Mutating a nanobody against ribosomal protein uS8

A phenylalanine in a loop, its ring available for hydrophobic packing, marks this site on the archaeal small ribosomal subunit protein uS8. Nearby lie a proline, several tyrosines and some charged side chains.

Target: MQHDTLSDALSSINNAARQGKTHAMISPTSDLVKNVLIQLQQLGYIGVFELVEDGQGGKFKVEVKPQINECQPIKPNFAVGNDEFEKWAKRYLPAQGFGEILVTTSQGVMTHSKARKEDVGGKLLGYVY

Starting nanobody: QVQLVESGGGLVQPGGSLRLSCAASGSISRRSSMGWYRQAPGKQRELVAHILRKGAAKYADSVKGRFTISRDNAKNTVYLQMNSLKPEDTAVYYCNEHIPPYLSSSGEYIEGYDSWGQGTQVTVSS

The predicted pose of the binder on its target:
Amino acid sequence: MQHDTLSDALSSINNAARQGKTHAMISPTSDLVKNVLIQLQQLGYIGVFELVEDGQGGKFKVEVKPQINECQPIKPNFAVGNDEFEKWAKRYLPAQGFGEILVTTSQGVMTHSKARKEDVGGKLLGYVY
Amino acid sequence: QVQLVESGGGLVQPGGSLRLSCAASGSISRRSSMGWYRQAPGKQRELVAHILRKGAAKYADSVKGRFTISRDNAKNTVYLQMNSLKPEDTAVYYCNEHIPPYLSSSGEYIEGYDSWGQGTQVTVSS
């Protein structure tokens, strides 16, 4: 079954973390995947990532950190209002204070915590904790 | 879904200690977080503590420094050590397992769930 590129990327990171690997290789690349990786890096779930040339559009080599318990896509990518994030957090995150939902908004990819602060809605992309 | 059974509740004097146990009837998922919630009469159920499979824990501010959550994955059991108990800790304590929706290795999206125990009463009175 075909998946979108972001779902494959999040699954690759999750599999690497579950297996105790230090790195995950992610292909194909895209701006959405890159922007999600930036968020994961800012949150401390991944370290350095870099584009590695492979003659086929490149791969991201991503340093995976051991604190990842789960990193999963959210499907479908539900459209949510700025006042609906708490119910989705209760569904997808283990408890208050653990983890973040990744959201694409008119202002870019951000965490649900930031989207709530910025009073913007968006589409759910995935979660990490 | 597993069944969760709490034990260890009871009556204790202020300043006393209790240790709650939550036993699962089957294997607890590696994806689950396990936690303790409590509900006093006339109040909403509130989070007391949560623990992830890898041992990261979070506590409600009202219990930090007094309560410790731990888990024994081999025994499928979660514990709550409650020290320096206060009358305001009086409540029914519930064990919870939370599993978020996830993508399986075969590409199937698996819906998550919550499991709750029946609760165990903790009463702190002089």
């Amino acid at each position: 079954m075909q998946h979108d590129t972001l779902s494959d990327a999040l699954s690759s990171i999750n599999n690497a973390a579950r297996q105790g690997k230090t790195h995950a290789m992610i292909s194909p690349t895209s701006d959405l995947v890159k922007n999600v990786l930036i968020q994961l890096q800012q949150l401390g779930y991944i370290g350095v990532f870099e584009l590695v040339e492979d003659g086929q559009g490149g791969k991201f080599k991503v340093e995976v950190k051991p604190q990842i318990n789960e990193c999963q896509p959210i499907k479908p990518n539900f459209a949510v209002g700025n006042d609906e994030f708490e119910k989705w957090a209760k569904r997808y995150l283990p408890a208050q204070g653990f983890g973040e939902i990744l959201v694409t908004t008119s202002q870019g990819v951000m965490t649900h915590s930031k989207a709530r602060k910025e009073d913007v809605g968006g589409k759910l992309l995935g979660y990490v904790y | 879904q597993v069944q969760l059974v709490e034990s260890g509740g009871g009556l204790v004097q202020p300043g006393g200690s209790l240790r709650l146990s939550c036993a699962a009837s089957g294997s607890i998922s590696r994806r689950s977080s396990m936690g303790w919630y409590r509900q006093a009469p006339g109040k909403q159920r509130e989070l007391v503590a949560h623990i992830l499979r890898k041992g990261a824990a979070k506590y409600a501010d009202s219990v930090k420094g007094r309560f410790t959550i731990s888990r024994d994955n081999a025994k499928n059991t979660v514990y709550l050590q409650m020290n320096s108990l206060k009358p305001e800790d009086t409540a029914v304590y519930y064990c919870n397992e939370h599993i978020p929706p996830y993508l399986s290795s075969s590409g199937e999206y698996i819906e998550g769930y919550d499991s709750w125990g029946q609760g165990t009463q903790v009463t702190v009175s002089s």

All structures and binding effects here come from computation, not experiment. Residues are numbered sequentially along each chain, without an antibody numbering scheme. Each candidate mutates the working design, the best nanobody so far, and is compared with it.

What does R31A do in CDR1?

Result: It is predicted to stabilize the complex. Arg31 forms a salt bridge with the target's Glu70. Alanine gives that up but still packs on Glu70 and keeps the backbone hydrogen bond to target Tyr129, while the binder's Lys54 gains contacts with target Ile68 and Asn69. A smaller side chain may let the loops settle closer. R31A enters the working design.

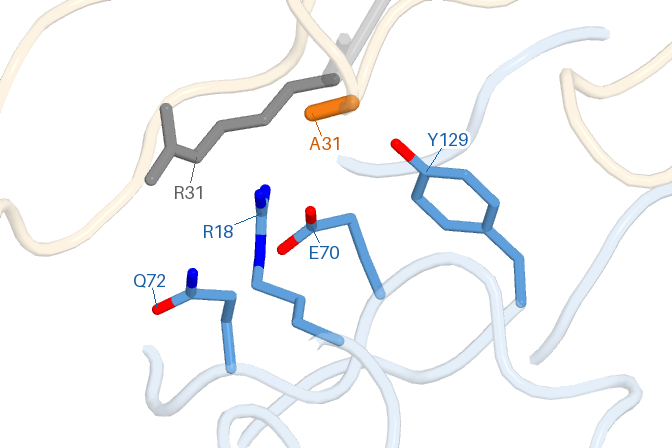
R31A, with the old side chain gray, the new one orange, and target Arg18, Glu70, Gln72 and Tyr129 blue. Each close-up shows one of several predicted models, with close polar atoms joined by dashes; some don't hold up in repeat predictions, and the text doesn't count them.

How does R53F in CDR2 fare with Y109E in CDR3?

Result: The pair is predicted to destabilize the complex and is dropped. Phe53 loses the backbone hydrogen bond to target Asn69. Glu109 trades contacts with target Pro73 and Lys75 for a salt bridge to Arg91 and a hydrogen bond to Tyr92. The binder's Lys54 also loses hydrogen bonds to the target backbone, so the losses may outweigh the new charge pair.

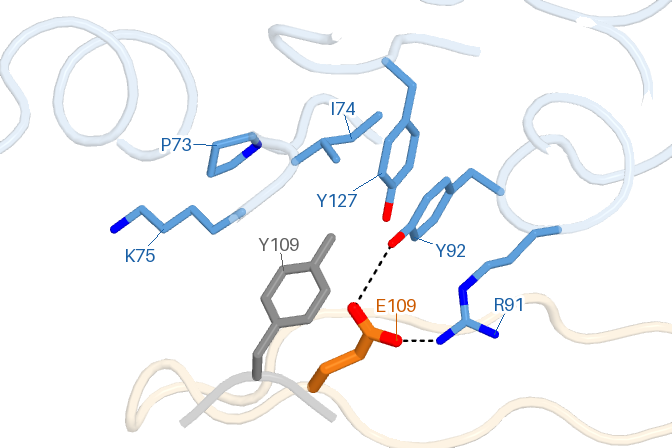
Y109E with target Pro73, Lys75, Arg91 and Tyr92.

What follows from A56G and K58N in CDR2?

Result: Together they are predicted to stabilize the complex, and both are kept. Position 56 only grazes target Phe98 either way. Lys58 packs on target Gly97 and Phe98, whereas Asn58 keeps the Phe98 contact and hydrogen-bonds to the backbone of Gln96. A short amide plausibly suits this loop edge, though the glycine may contribute too.

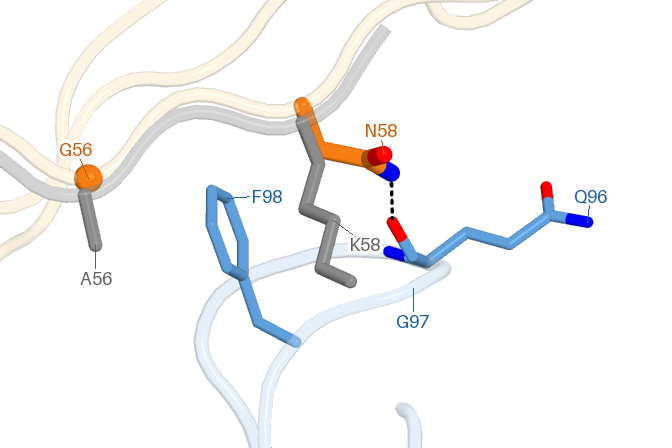
K58N and A56G with target Gln96, Gly97 and Phe98.

What is the effect of S105E in CDR3?

Result: Predicted stability is essentially unchanged, so serine stays. Ser105 has no lasting target contact, and glutamate merely brushes target Asn15. Contacts gained and lost in CDR1 seem to cancel out.

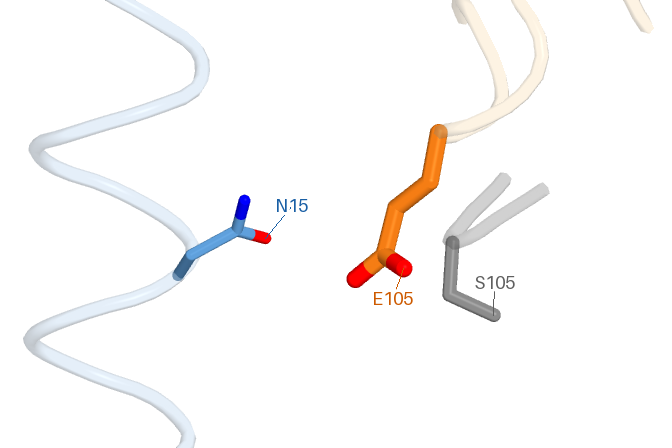
S105E with target Asn15.

How do L52I and N58M play out in CDR2?

Result: This candidate is predicted to destabilize the complex and is set aside. Leu52 packs on target Asn69, Pro94, Phe98 and Tyr129, but isoleucine, branching nearer the backbone, misses Tyr129. Met58 lies along target Gln96 to Phe98 without asparagine's hydrogen bond. Either loss could matter.

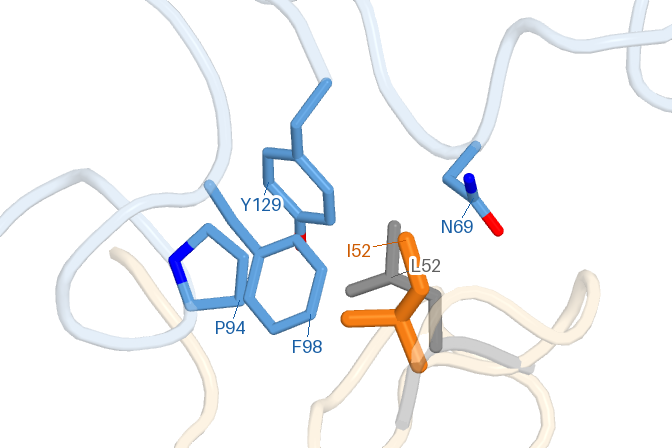
L52I with target Asn69, Pro94, Phe98 and Tyr129.

What happens with A31K and Y109H?

Result: The prediction is a large destabilization, and neither is kept. No reliable bound arrangement emerges, so new contacts cannot be read. The mutations replace the alanine against target Glu70 and the tyrosine that hydrogen-bonds to the backbone of target Pro73.

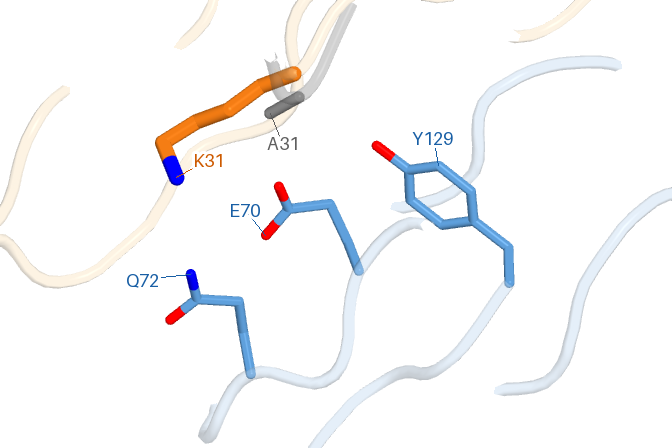
A31K with target Glu70, Gln72 and Tyr129.

How does the complex respond to R30W and E111T?

Result: It is predicted to be destabilized, and the working design stands. Trp30 still packs on target Arg18 and removes a pairing of like charges. Thr111, however, loses glutamate's salt bridge to target Arg91, and the binder's Ala31 loses its contacts with target Glu70 and Tyr129. These costs probably exceed any relief of repulsion.

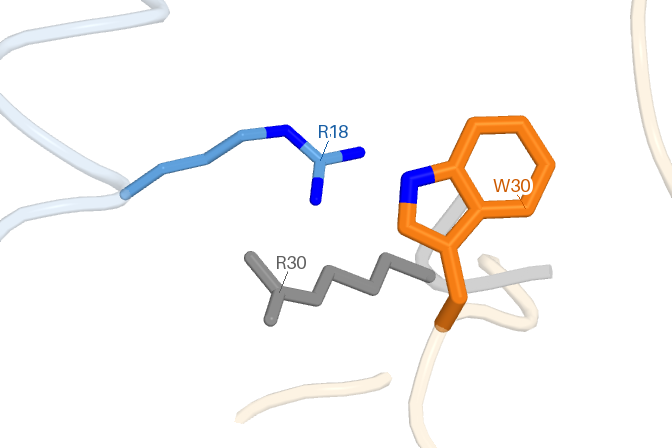
R30W with target Arg18.

What do P100F and Y102N do in CDR3?

Result: They are predicted to destabilize the complex greatly and are discarded. Pro100 nestles against target Tyr92, Tyr127 and Tyr129, and Tyr102 rests on target Gln72. The candidate's placement is too uncertain to show what replaces these contacts.

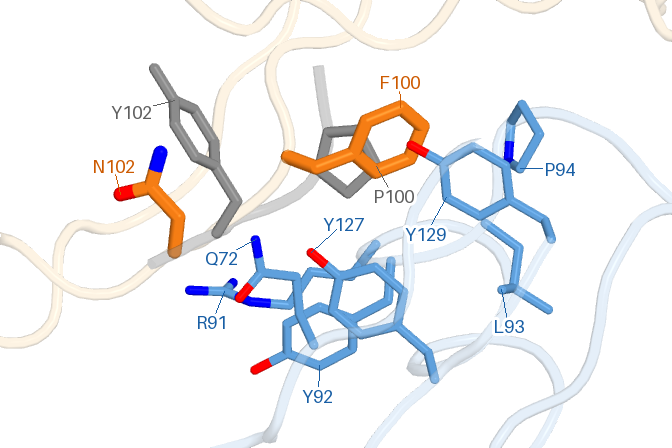
P100F and Y102N with target Gln72, Tyr92, Tyr127 and Tyr129.

What about P100Y alone?

Result: A large destabilization is predicted, with no dependable binding geometry, so proline stays. Here one mutation is enough. Proline's compact ring probably both fits among the target's tyrosines and fixes the bend of CDR3, which a bulky aromatic side chain would not do.

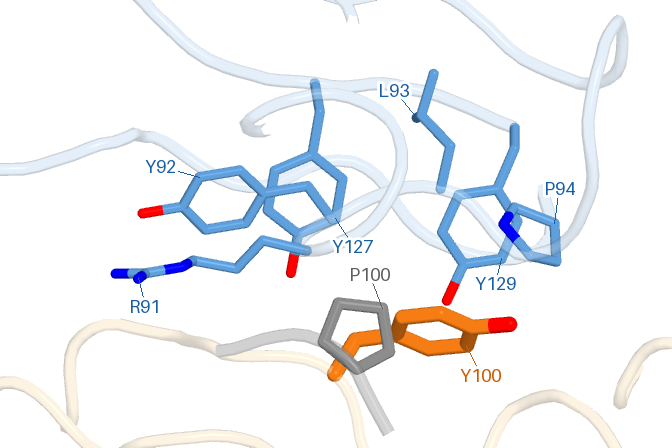
P100Y with target Tyr92, Pro94, Tyr127 and Tyr129.

How does A31G fare with P100L?

Result: The two are predicted to destabilize the complex severely and are dropped. The model cannot place the nanobody with confidence. Glycine removes the methyl group beside target Glu70, so the cause is ambiguous, but the outcome fits a need for proline against the target's tyrosines.

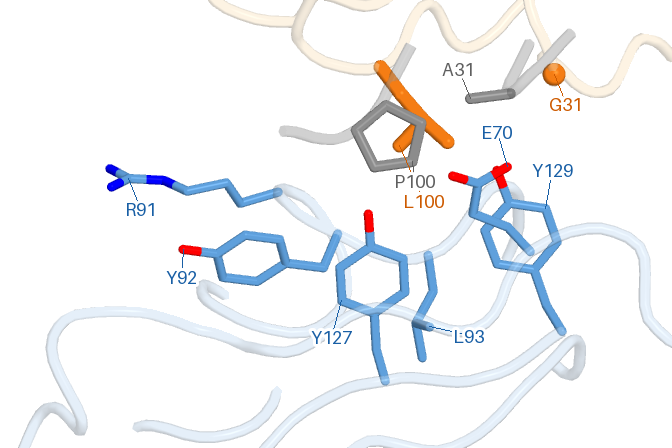
P100L and A31G with target Glu70, Tyr92, Tyr127 and Tyr129.

What does L103E do in CDR3?

Result: Glutamate is predicted to destabilize the complex, so leucine remains. Leu103 packs on target Pro73, and its backbone hydrogen-bonds to target Gln72. Glu103 exchanges both for a salt bridge with target Lys75, and the binder's Tyr102 leaves Gln72. Close nonpolar packing appears worth more here than a charge pair.

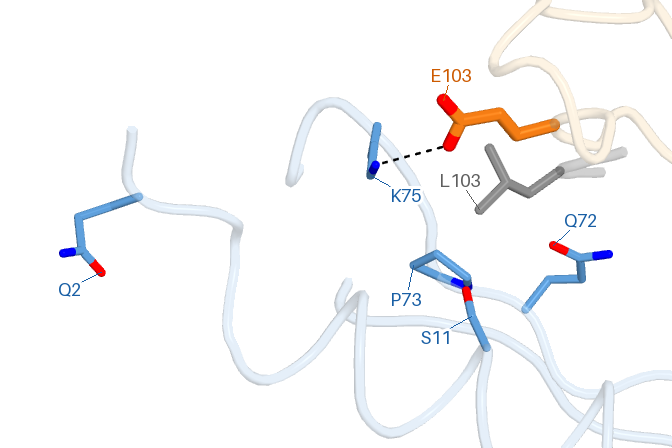
L103E with target Gln72, Pro73 and Lys75.

What comes of S33F and Y102E?

Result: The complex is predicted to be strongly destabilized, and both are rejected. Ser33 sits against target Pro94 and Tyr102 against target Gln72. With no trustworthy model of the new interface, contacts cannot say which mutation is responsible.

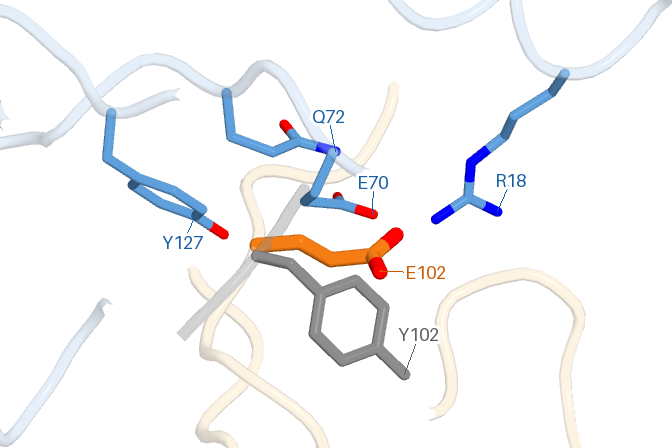
Y102E with target Arg18, Glu70, Gln72 and Tyr127.

What if A31R and G56A restore those starting residues?

Result: The reversal is predicted to destabilize the complex and is not adopted. Arg31 regains its salt bridge with target Glu70, and position 56 still only skims target Phe98. The contacts do not explain the decline, but it agrees with the earlier preference for alanine at 31.

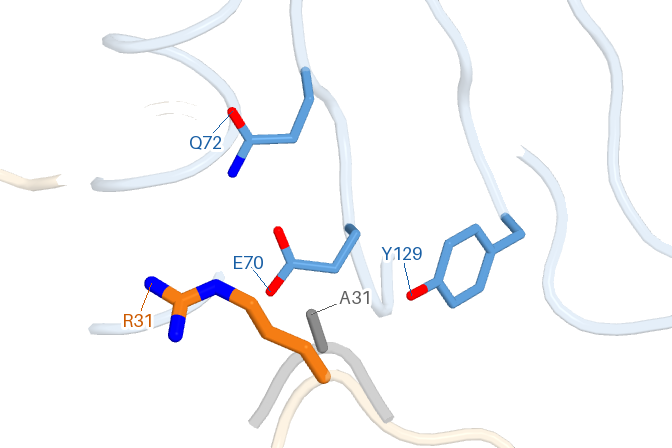
A31R with target Glu70, Gln72 and Tyr129.

How do I28V and H98R fare?

Result: Destabilization is predicted, and the working design is retained. Position 28 makes no steady target contact either way. Arg98 keeps histidine's hydrogen bonds to the target backbone and adds another at Pro94, but stops packing on Arg91. The binder's Pro100 also leaves target Tyr127, and its Lys54 loses contacts, suggesting that the longer side chain may shift the interface.

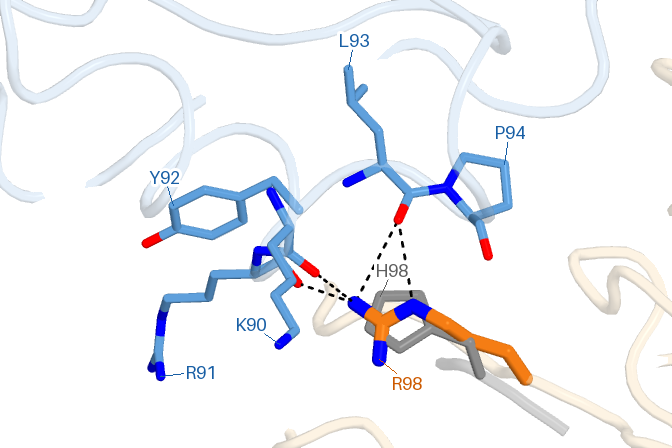
H98R with target Lys90, Arg91, Leu93 and Pro94.

What happens with S33L and P101L?

Result: This pair is predicted to stabilize the complex greatly, and both join the working design. Leu33 keeps serine's contact with target Pro94 and also reaches Phe98. Leu101 packs on target Arg91 and Tyr92 as proline does, though the backbone hydrogen bond to Tyr127 goes. The binder's Lys54 gains a hydrogen bond to the backbone of target Ala17. Fuller hydrophobic packing is a likely explanation, but neither leucine is tested alone.

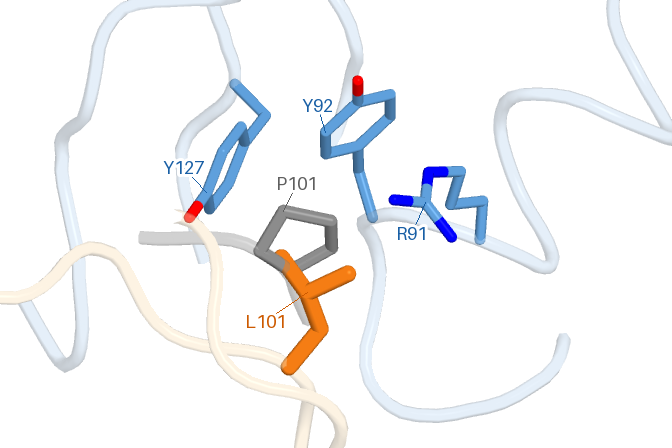
P101L with target Arg91, Tyr92 and Tyr127.

What is the effect of L33N with H98R?

Result: They are predicted to destabilize the complex sharply and are left out. Polar Asn33 touches target Pro94 but no longer Phe98. His98 now hardly meets the target, while Arg98 hydrogen-bonds to its backbone at Lys90, Leu93 and Pro94. Those bonds apparently cannot replace leucine's packing, and arginine may carry a cost of its own.

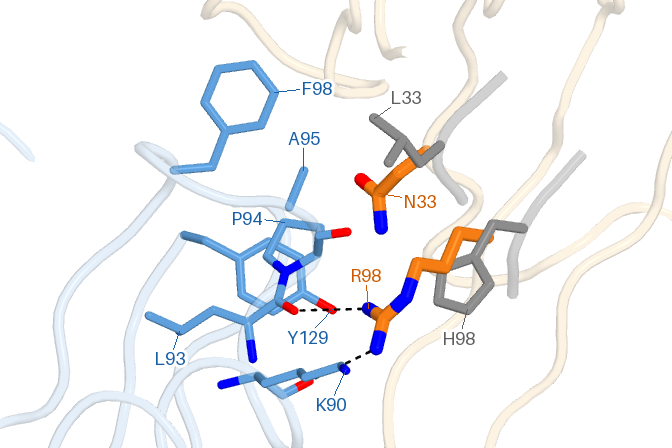
L33N and H98R with target Lys90, Leu93, Pro94 and Phe98.

The best design carries R31A, S33L, A56G, K58N and P101L. Its modelled interface is confident, and it is predicted to form a far more stable complex than the starting nanobody.

Final nanobody: QVQLVESGGGLVQPGGSLRLSCAASGSISRASLMGWYRQAPGKQRELVAHILRKGGANYADSVKGRFTISRDNAKNTVYLQMNSLKPEDTAVYYCNEHIPLYLSSSGEYIEGYDSWGQGTQVTVSS

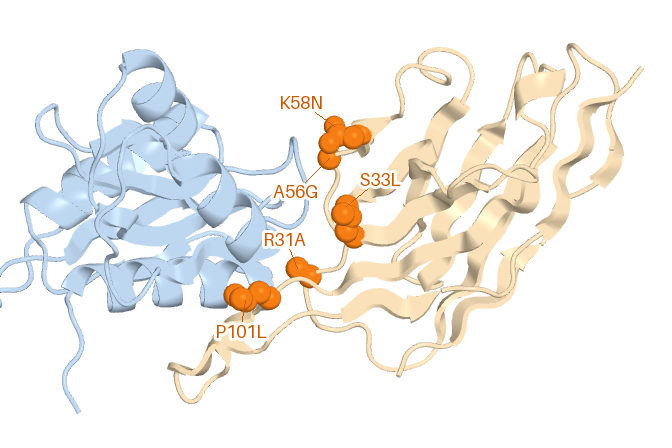
The final complex, with the target pale blue, the binder pale orange and the mutated side chains as orange spheres.

The predictions favor a binder that covers the target's Pro94, Phe98 and Tyr129 with moderately sized nonpolar side chains: leucines at 33 and 52 and a proline at 100. Binder Leu101 against target Arg91 and Tyr92, and Leu103 against Gln72 and Pro73, extend that packing, while position 31 does best as a small alanine beside target Glu70. Around this core, the favored design hydrogen-bonds to the target backbone through Lys54, Asn58 and Tyr109, and pairs Glu111 with target Arg91.

The predictions argue against a bulky replacement for the binder's Pro100 and, on evidence from paired mutations, against arginine at 98 or small or charged replacements for Tyr102. They also discourage giving up snug packing for a salt bridge, as at 103.